Client: The target is an SRPBCC family protein from unclassified Roseateles, possibly a single domain: MIADVSLSREYVLDAPPQVVFAAWTDPAALLQWWCPGPAHATHAELDVRAGGRYEIRMTAGPGGEPQVVSGEYVAVEPPHRLVMTWHARGTPHDNGDASLLTVELHPHPRGTRLALLHERLPTGSGASYSGGWAAVLQALSRFVQPPSAA

The starting design is a 74-residue minibinder: SSGLDYESMSPEERKLFYAIYKVAIAYLRAKSRREKRRLRREARRLRREARRSGNPELLRMAEELLEVIERSLR

Structure prediction before any mutation:
Amino acid sequence: MIADVSLSREYVLDAPPQVVFAAWTDPAALLQWWCPGPAHATHAELDVRAGGRYEIRMTAGPGGEPQVVSGEYVAVEPPHRLVMTWHARGTPHDNGDASLLTVELHPHPRGTRLALLHERLPTGSGASYSGGWAAVLQALSRFVQPPSAA
Amino acid sequence: SSGLDYESMSPEERKLFYAIYKVAIAYLRAKSRREKRRLRREARRLRREARRSGNPELLRMAEELLEVIERSLR
């Protein structure tokens, strides 16, 4: 009997939903911002359609073990919603089971309110995923923000 | 749904949606102000096409994209 862990986050991004959706669904864009903690993406293949598969390969640099996240898109509803299964390998929490990630992008006066729900996480992984998502979403916020105003 | 319903769009509306999405991708990849100015011109064209389409959600998408590009150039 394995107890499921879930986490949720909301973040307001200074870009409209179609730009945020593009950042999540274009491999070249994703490689620029996907950095959970000390790791960053080095390769991404994304077949962004319901039933399509994806793989994101990451490294923490010298001495870091490679990590791979892969899965299947359960729902692709541009520009507002992605649902995908999530299997992380090369982490201490890899128990062979897939978790489920839902990303929703809601219009907001400042751009987008991103709502993230990550369900069926391995027991004991909550702090790690909470920290990783905090770093990733902060990087996404910087990546989609218009650079200039200054 | 209260937003864009991609599955119910006509082939012409889907083509316009993908054009807007491609400009959003190019905007995220843009490295220079010259490239962003080119994308602003494209976004203005797509806004005119979205207005002509009569689809208010596509018009909103195009207007929002143009606005973020314009802010990045100020």

Where do they meet?

Consultant: Binder helix 1 lies against the target's helical Val19, Ala22 and Ala23, near Asp26. Binder helix 3 passes target Pro16, Gln18 and Pro146, while the binder's opening loop approaches target Pro79 and His80. All structures and outcomes here are computed, not measured, and each effect reflects a prediction model's view of the interface.

Client: What do binder edits Leu4Met and Lys31Met do?

Consultant: Leu4 rests on target Pro79, and Lys31 grazes target Gln32. The mutant ranks about level with the start, which remains the incumbent, our best so far. Met4 only brushes target Pro78, Met31 finds no steady partner, and binder Arg71 loses its salt bridge to target Asp14. These contacts seem to matter little here.

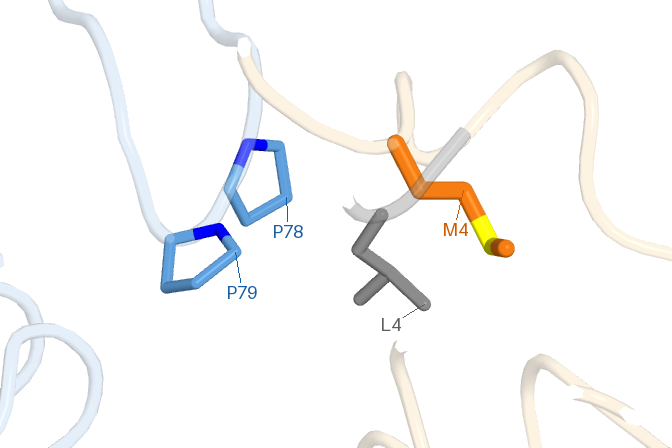
Leu4Met beside target Pro78 and Pro79, with old side chains gray, new ones orange and target residues blue in all close-ups. Here and below, any dashes link polar atoms that lie close in one sampled model; the description keeps to bonds found in a majority of the models.

Client: And Phe17His with Leu65Lys?

Consultant: Phe17 leans on target Pro78; Leu65 skims target Pro16, Gln18 and Val19. The calculation strongly disfavors the pair and yields no reliable pose. Lysine may carry charge too near a nonpolar patch, though either edit could be responsible.

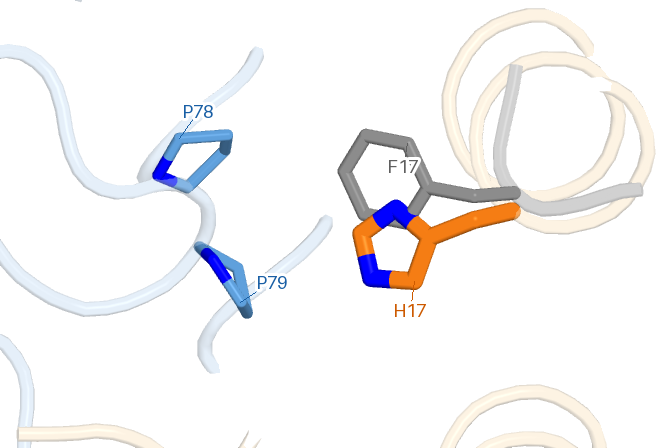
Phe17His near target Pro78 and Pro79, overlaid on the incumbent's pose.

Client: How about Gly3Leu and Ile25Val?

Consultant: Gly3 hardly reaches target His80, and Ile25 sits against target Asp26. This mutant ranks higher and becomes the incumbent. Val25 keeps its contact, while Leu3 meets target His80 and Pro107. Binder Leu4 gains a backbone hydrogen bond to His80, and binder Tyr6 and Arg29 reach target Pro78 and Ala28, respectively. A better-seated loop may explain the gain, but the edits are not separated.

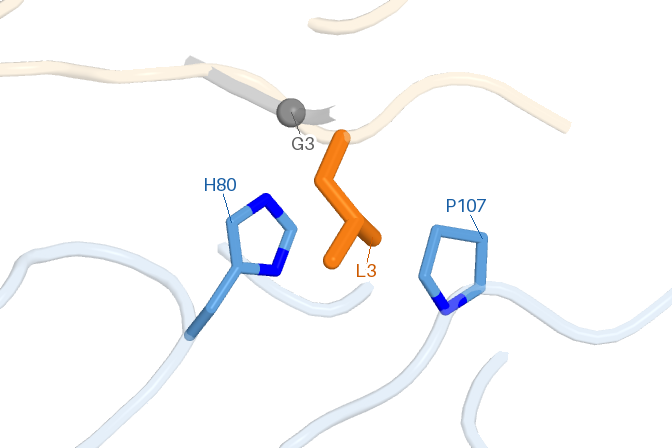
Gly3Leu with target His80 and Pro107.

Client: What of Leu3Tyr, Tyr6Glu, Tyr21Gly and Ser72Asp?

Consultant: Leu3 and Tyr6 make the loop contacts just described. Tyr21 covers target Phe21 and Ala22 and hydrogen-bonds to target Thr25; Ser72 touches target Pro147. The mutant ranks far lower, with no dependable placement. Losing two aromatic rings probably costs packing, and glycine may loosen helix 1.

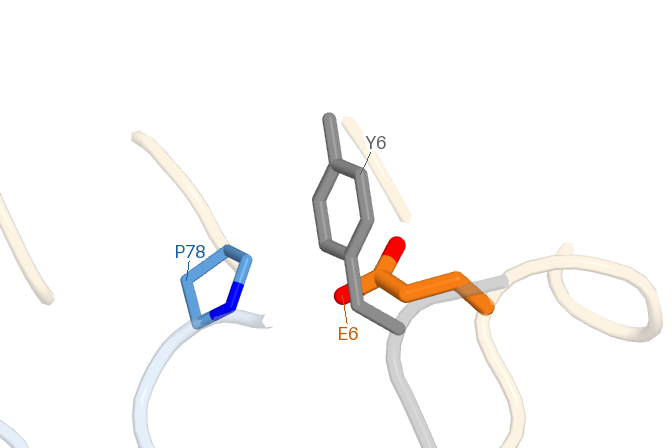
Tyr6Glu near target Pro78, superposed on the incumbent's pose.

Client: Leu28Tyr together with Ala62His?

Consultant: Leu28 nestles among target Val19, Ala22, Ala23, Ala29 and Phe143, while Ala62 just reaches target Gln18. These edits are heavily disfavored, and the docking becomes uncertain. Both add bulk, and tyrosine may overfill a hollow that fits leucine.

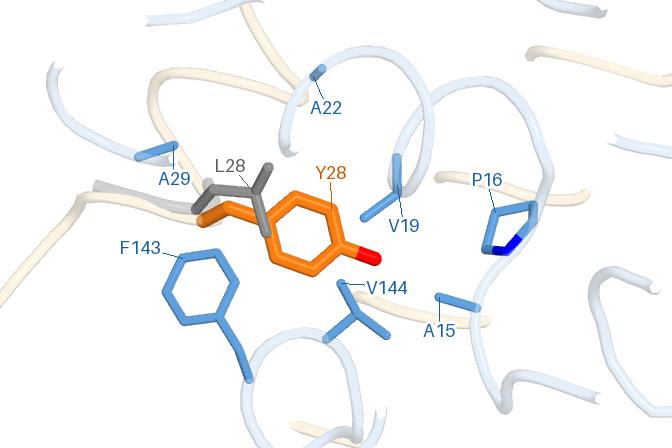
Leu28Tyr on the incumbent's pose, amid target residues including Val19, Ala22, Ala29 and Phe143.

Client: What happens with Leu3Gln and Arg29Glu?

Consultant: Leu3 contacts target His80 and Pro107. Arg29 forms a salt bridge with target Asp26 and touches target Ala28. The ranking drops sharply. Gln3 retains only His80, binder Leu28 loses target Ala29, and Glu29 puts negative charge beside Asp26. Repulsion replacing attraction is the likeliest cause.

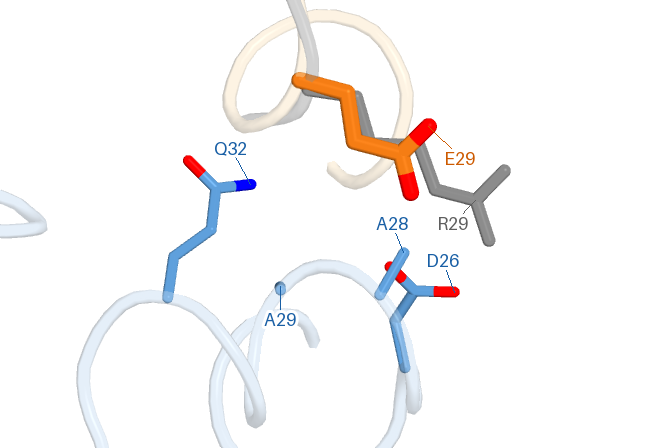
Arg29Glu with target Asp26, Ala28, Ala29 and Gln32.

Client: Take Ala24Glu, Arg52Lys, Leu65Thr and Arg71Lys.

Consultant: Ala24 sits on target Val19, Arg52 has no steady partner, and Leu65 skims the target around Val19. Arg71 pairs with target Asp14 and lies along Pro146. The set is strongly disfavored, leaving no trustworthy pose. One suspect is Glu24, which would bury a charge where only a methyl group sat.

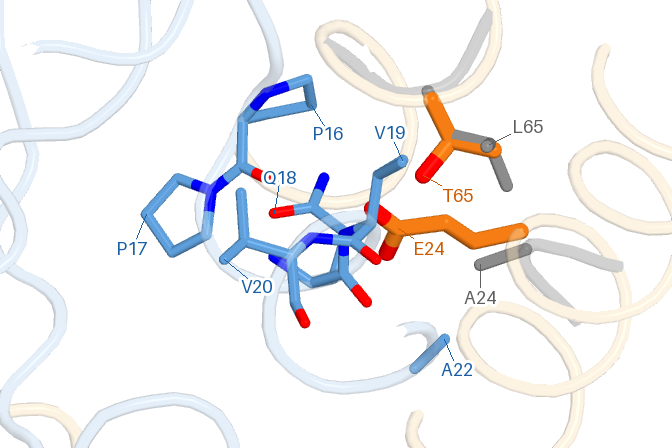
Ala24Glu and Leu65Thr near target Pro16, Gln18, Val19 and Ala22, placed on the incumbent's pose.

Client: What about Phe17Gln and Tyr21Met?

Consultant: Phe17 rests on target Pro78 and Pro79; Tyr21 contacts target Phe21, Ala22 and Thr25. The calculation favors this mutant, making it the incumbent. Gln17 hydrogen-bonds to Pro78's backbone, and Met21 fits against target Gln18, Phe21 and Pro78. Binder Ala24, Val25 and Met61 gain contacts, while Leu4, Leu28 and Arg29 shed some. Flexible methionine may let the helix settle differently, though credit belongs to the pair.

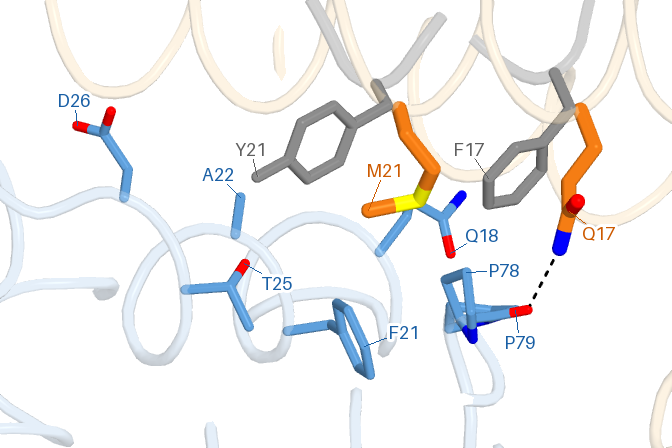
Tyr21Met and Phe17Gln with target residues including Gln18, Phe21 and Pro78.

Client: And Arg29Lys, Glu64Arg, Val68Leu and Arg71Pro?

Consultant: Arg29 and Arg71 form salt bridges with target Asp26 and Asp14, respectively. Glu64 and Val68 flank target Pro16. The mutant ranks much lower and has no convincing pose. Proline cannot keep the salt bridge and may disrupt helix 3, although the other edits could contribute.

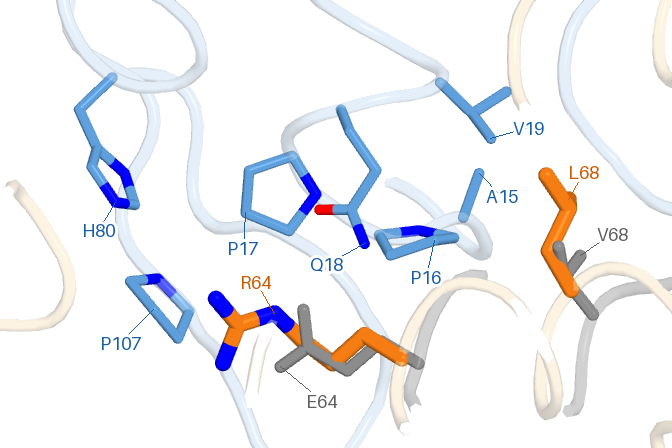
Glu64Arg and Val68Leu around target Pro16, overlaid on the incumbent's pose.

Client: How do Leu3Ser and Met61Tyr fare?

Consultant: Leu3 touches target His80. Met61 lies against target Gln18 and Pro79, with a backbone hydrogen bond to Gln18. They are heavily disfavored. Ser3 loses contact, yet Tyr61 keeps methionine's interactions and adds packing and a hydrogen bond with His80. The contacts do not explain so large a fall.

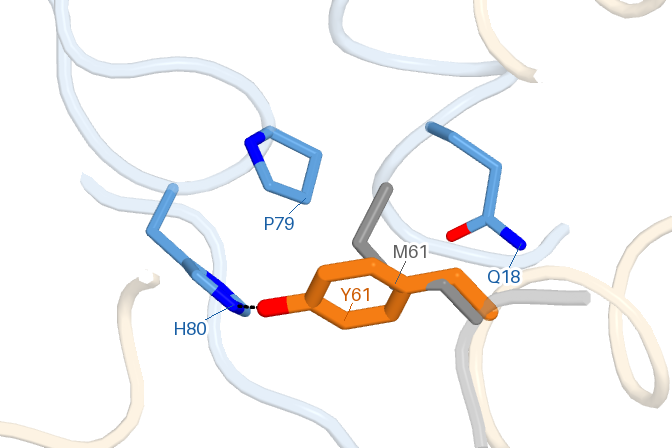
Met61Tyr with target Gln18, Pro79 and His80.

Client: Suppose we take Ala24Gly and Leu28Gly.

Consultant: Ala24 touches target Gln18 and Val19, and Leu28 fills the hollow between target Val19, Ala22, Ala23 and Phe143. This ranks far lower, with the binder's position unresolved. Two glycines probably empty the nonpolar core and weaken the helix.

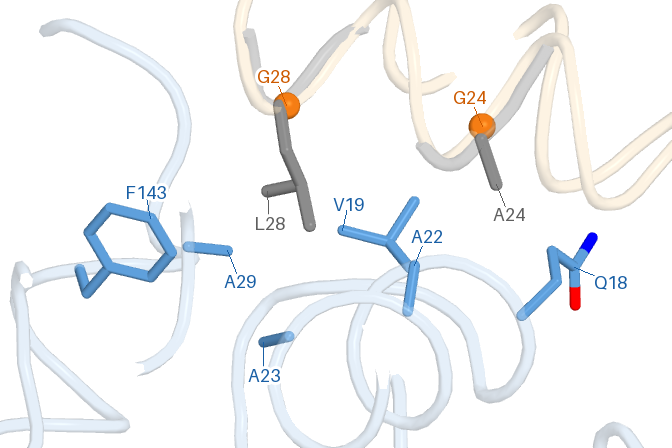
Leu28Gly and Ala24Gly on the incumbent's pose, near target Val19, Ala22, Ala23 and Phe143.

Client: What about Leu28Phe with Leu65Glu?

Consultant: Leu28 occupies that same hollow, and Leu65 lightly touches target Pro16, Gln18 and Val19. The calculation strongly disfavors them and settles on no pose. The ring may be too bulky, or the charge unwelcome beside Val19.

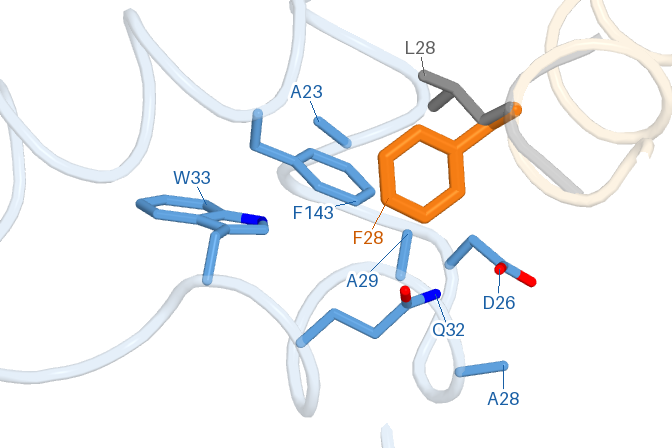
Leu28Phe near target Ala23, Ala29, Trp33 and Phe143, superposed on the incumbent's pose.

Client: Consider Gln17Lys, Tyr27Phe, Lys36Arg and Arg60Ile.

Consultant: Gln17 bonds to the backbone of target Pro78, Tyr27 rests on target Val19, Lys36 grazes target Pro147, and Arg60 meets target Pro107. The mutant ranks much lower. Lys17 keeps the bond and Arg36 packs against Pro147, but Phe27 only brushes Val19, Ile60 loses contact, and binder Leu3 leaves target His80. These small losses may add up.

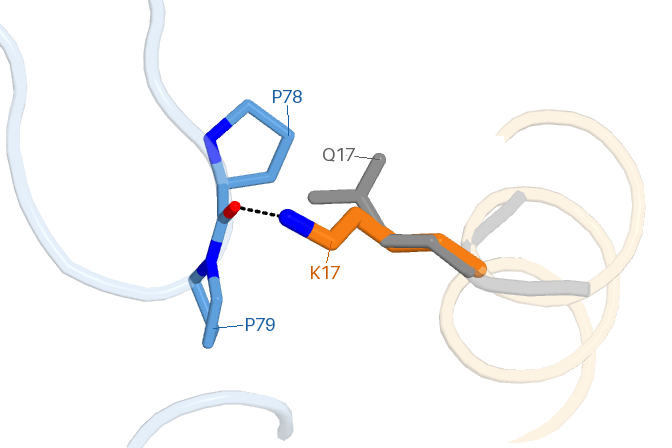
Gln17Lys with target Pro78 and Pro79.

Client: And Leu3Asn with Arg29Val?

Consultant: Leu3 lies on target His80, and Arg29 pairs with target Asp26. The result ranks lower. Asn3 merely grazes target Glu77 and Pro78, while Val29 touches target Ala29. That packing probably cannot replace the salt bridge.

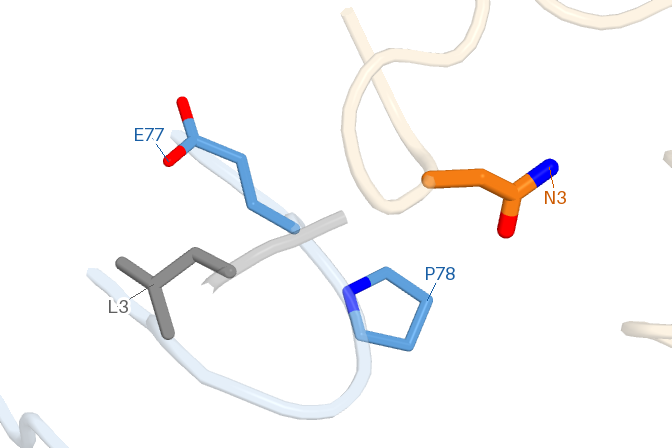
Leu3Asn near target Glu77 and Pro78, with the earlier binder laid onto the new pose.

Client: What comes of Leu3Glu and Gln17Phe?

Consultant: Leu3 contacts target His80, and Gln17 bonds to target Pro78's backbone. The ranking is essentially unchanged, so the incumbent stays. Glu3 has no steady contact, Phe17 covers target Pro78 and Pro79, and binder Met21 and Val25 lose some packing. Unless the effects cancel, neither Leu3 nor Gln17 seems essential.

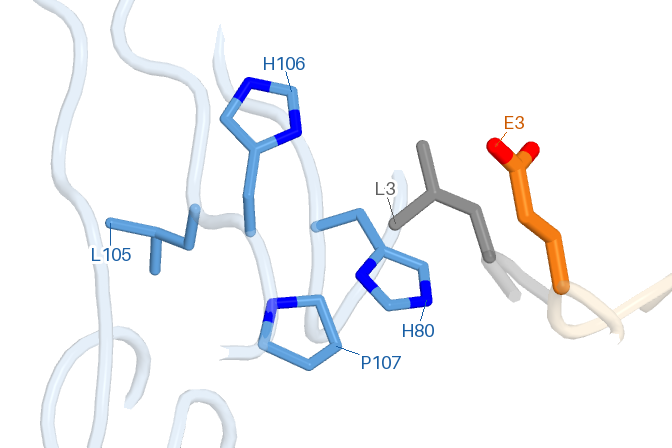
Leu3Glu near target His80, Leu105, His106 and Pro107.

Client: How about Leu3Glu, Tyr18Glu, Arg60Glu and Met61Phe?

Consultant: Leu3 meets target His80, Tyr18 has no steady partner, Arg60 touches target Pro107, and Met61 lies against target Gln18 and Pro79. The combination is strongly disfavored. None of the glutamates holds a contact, and Phe61 keeps Gln18 but trades Pro79 for His80. Since Glu3 is tolerated elsewhere, suspicion falls on the others, especially as positions 60 and 61 both figure in earlier large drops.

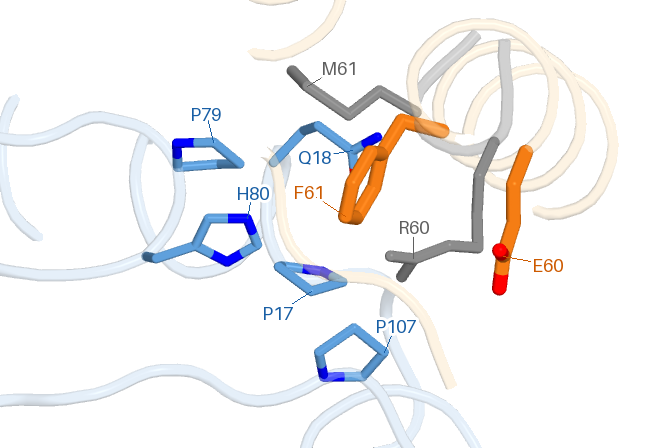
Met61Phe and Arg60Glu with target Pro17, Gln18, Pro79, His80 and Pro107.

Client: And Gln17Phe, Tyr18Asp, Val68His and Ser72Ala?

Consultant: Gln17 bonds to target Pro78's backbone, Tyr18 has no steady partner, Val68 touches target Pro16, and Ser72 meets target Pro147. This mutant is favored and becomes the incumbent. His68 spreads across target Ala15, Pro16, Val19 and Pro146 and hydrogen-bonds to the backbone of target Val144. Phe17 covers Pro78 and Pro79, Ala72 retains Pro147, and Asp18 stays out of contact. Elsewhere, binder Leu4 and Leu28 regain packing while Met21, Val25 and Tyr27 lose some. Histidine's broad reach plausibly drives the gain, though it is never tested alone.

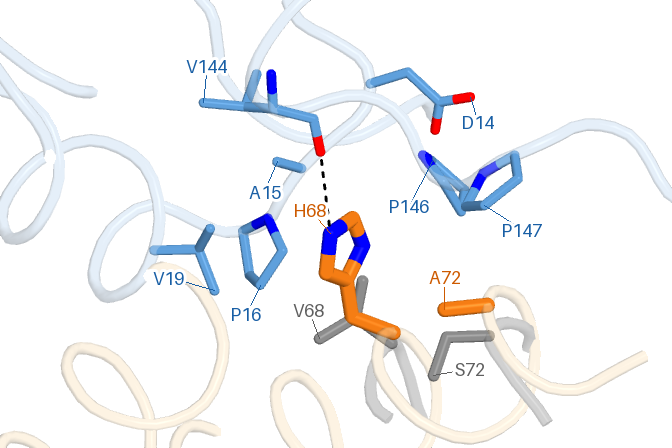
Val68His and Ser72Ala with target residues including Pro16, Val19, Val144, Pro146 and Pro147.

Client: Which design comes out best overall?

Consultant: That last mutant, which ranks far above the start and has a confidently predicted interface. It carries Gly3Leu, Tyr18Asp, Tyr21Met, Ile25Val, Val68His and Ser72Ala, with Phe17 restored: SSLLDYESMSPEERKLFDAIMKVAVAYLRAKSRREKRRLRREARRLRREARRSGNPELLRMAEELLEHIERALR

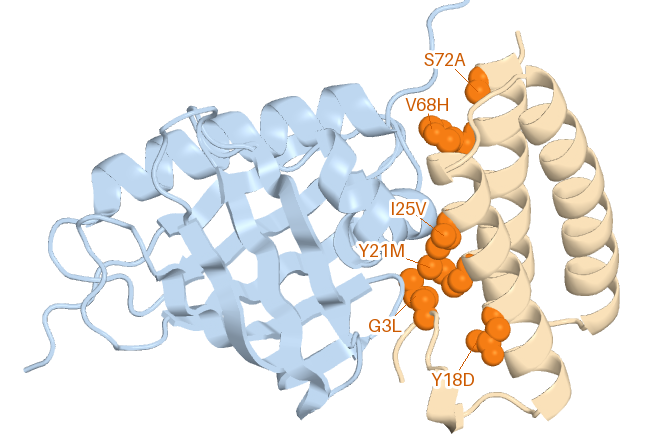
The final complex, with the target pale blue, the binder pale orange and side chains differing from the start as orange spheres.

Client: So what does this target want from a binder?

Consultant: The predictions favor a nonpolar center on binder helix 1: Leu28 in the hollow by target Val19 and Phe143, small Ala24 beside it, and Met21 against target Phe21. Binder Arg29 supplies positive charge to target Asp26, and Phe17 or Gln17 suits target Pro78. On binder helix 3, they favor Met61 against target Gln18, and His68 for both packing around target Pro16 and a hydrogen bond to the target's backbone. Binder Arg71 pairs with target Asp14, though that bridge appears less critical.

Because the edits come in groups, the cautions are inferences. The predictions argue against aromatics at binder positions 28 and 61, glycine along helix 1's contact face, proline in helix 3, charge at 24 or 65, and an acidic residue at 29 facing target Asp26.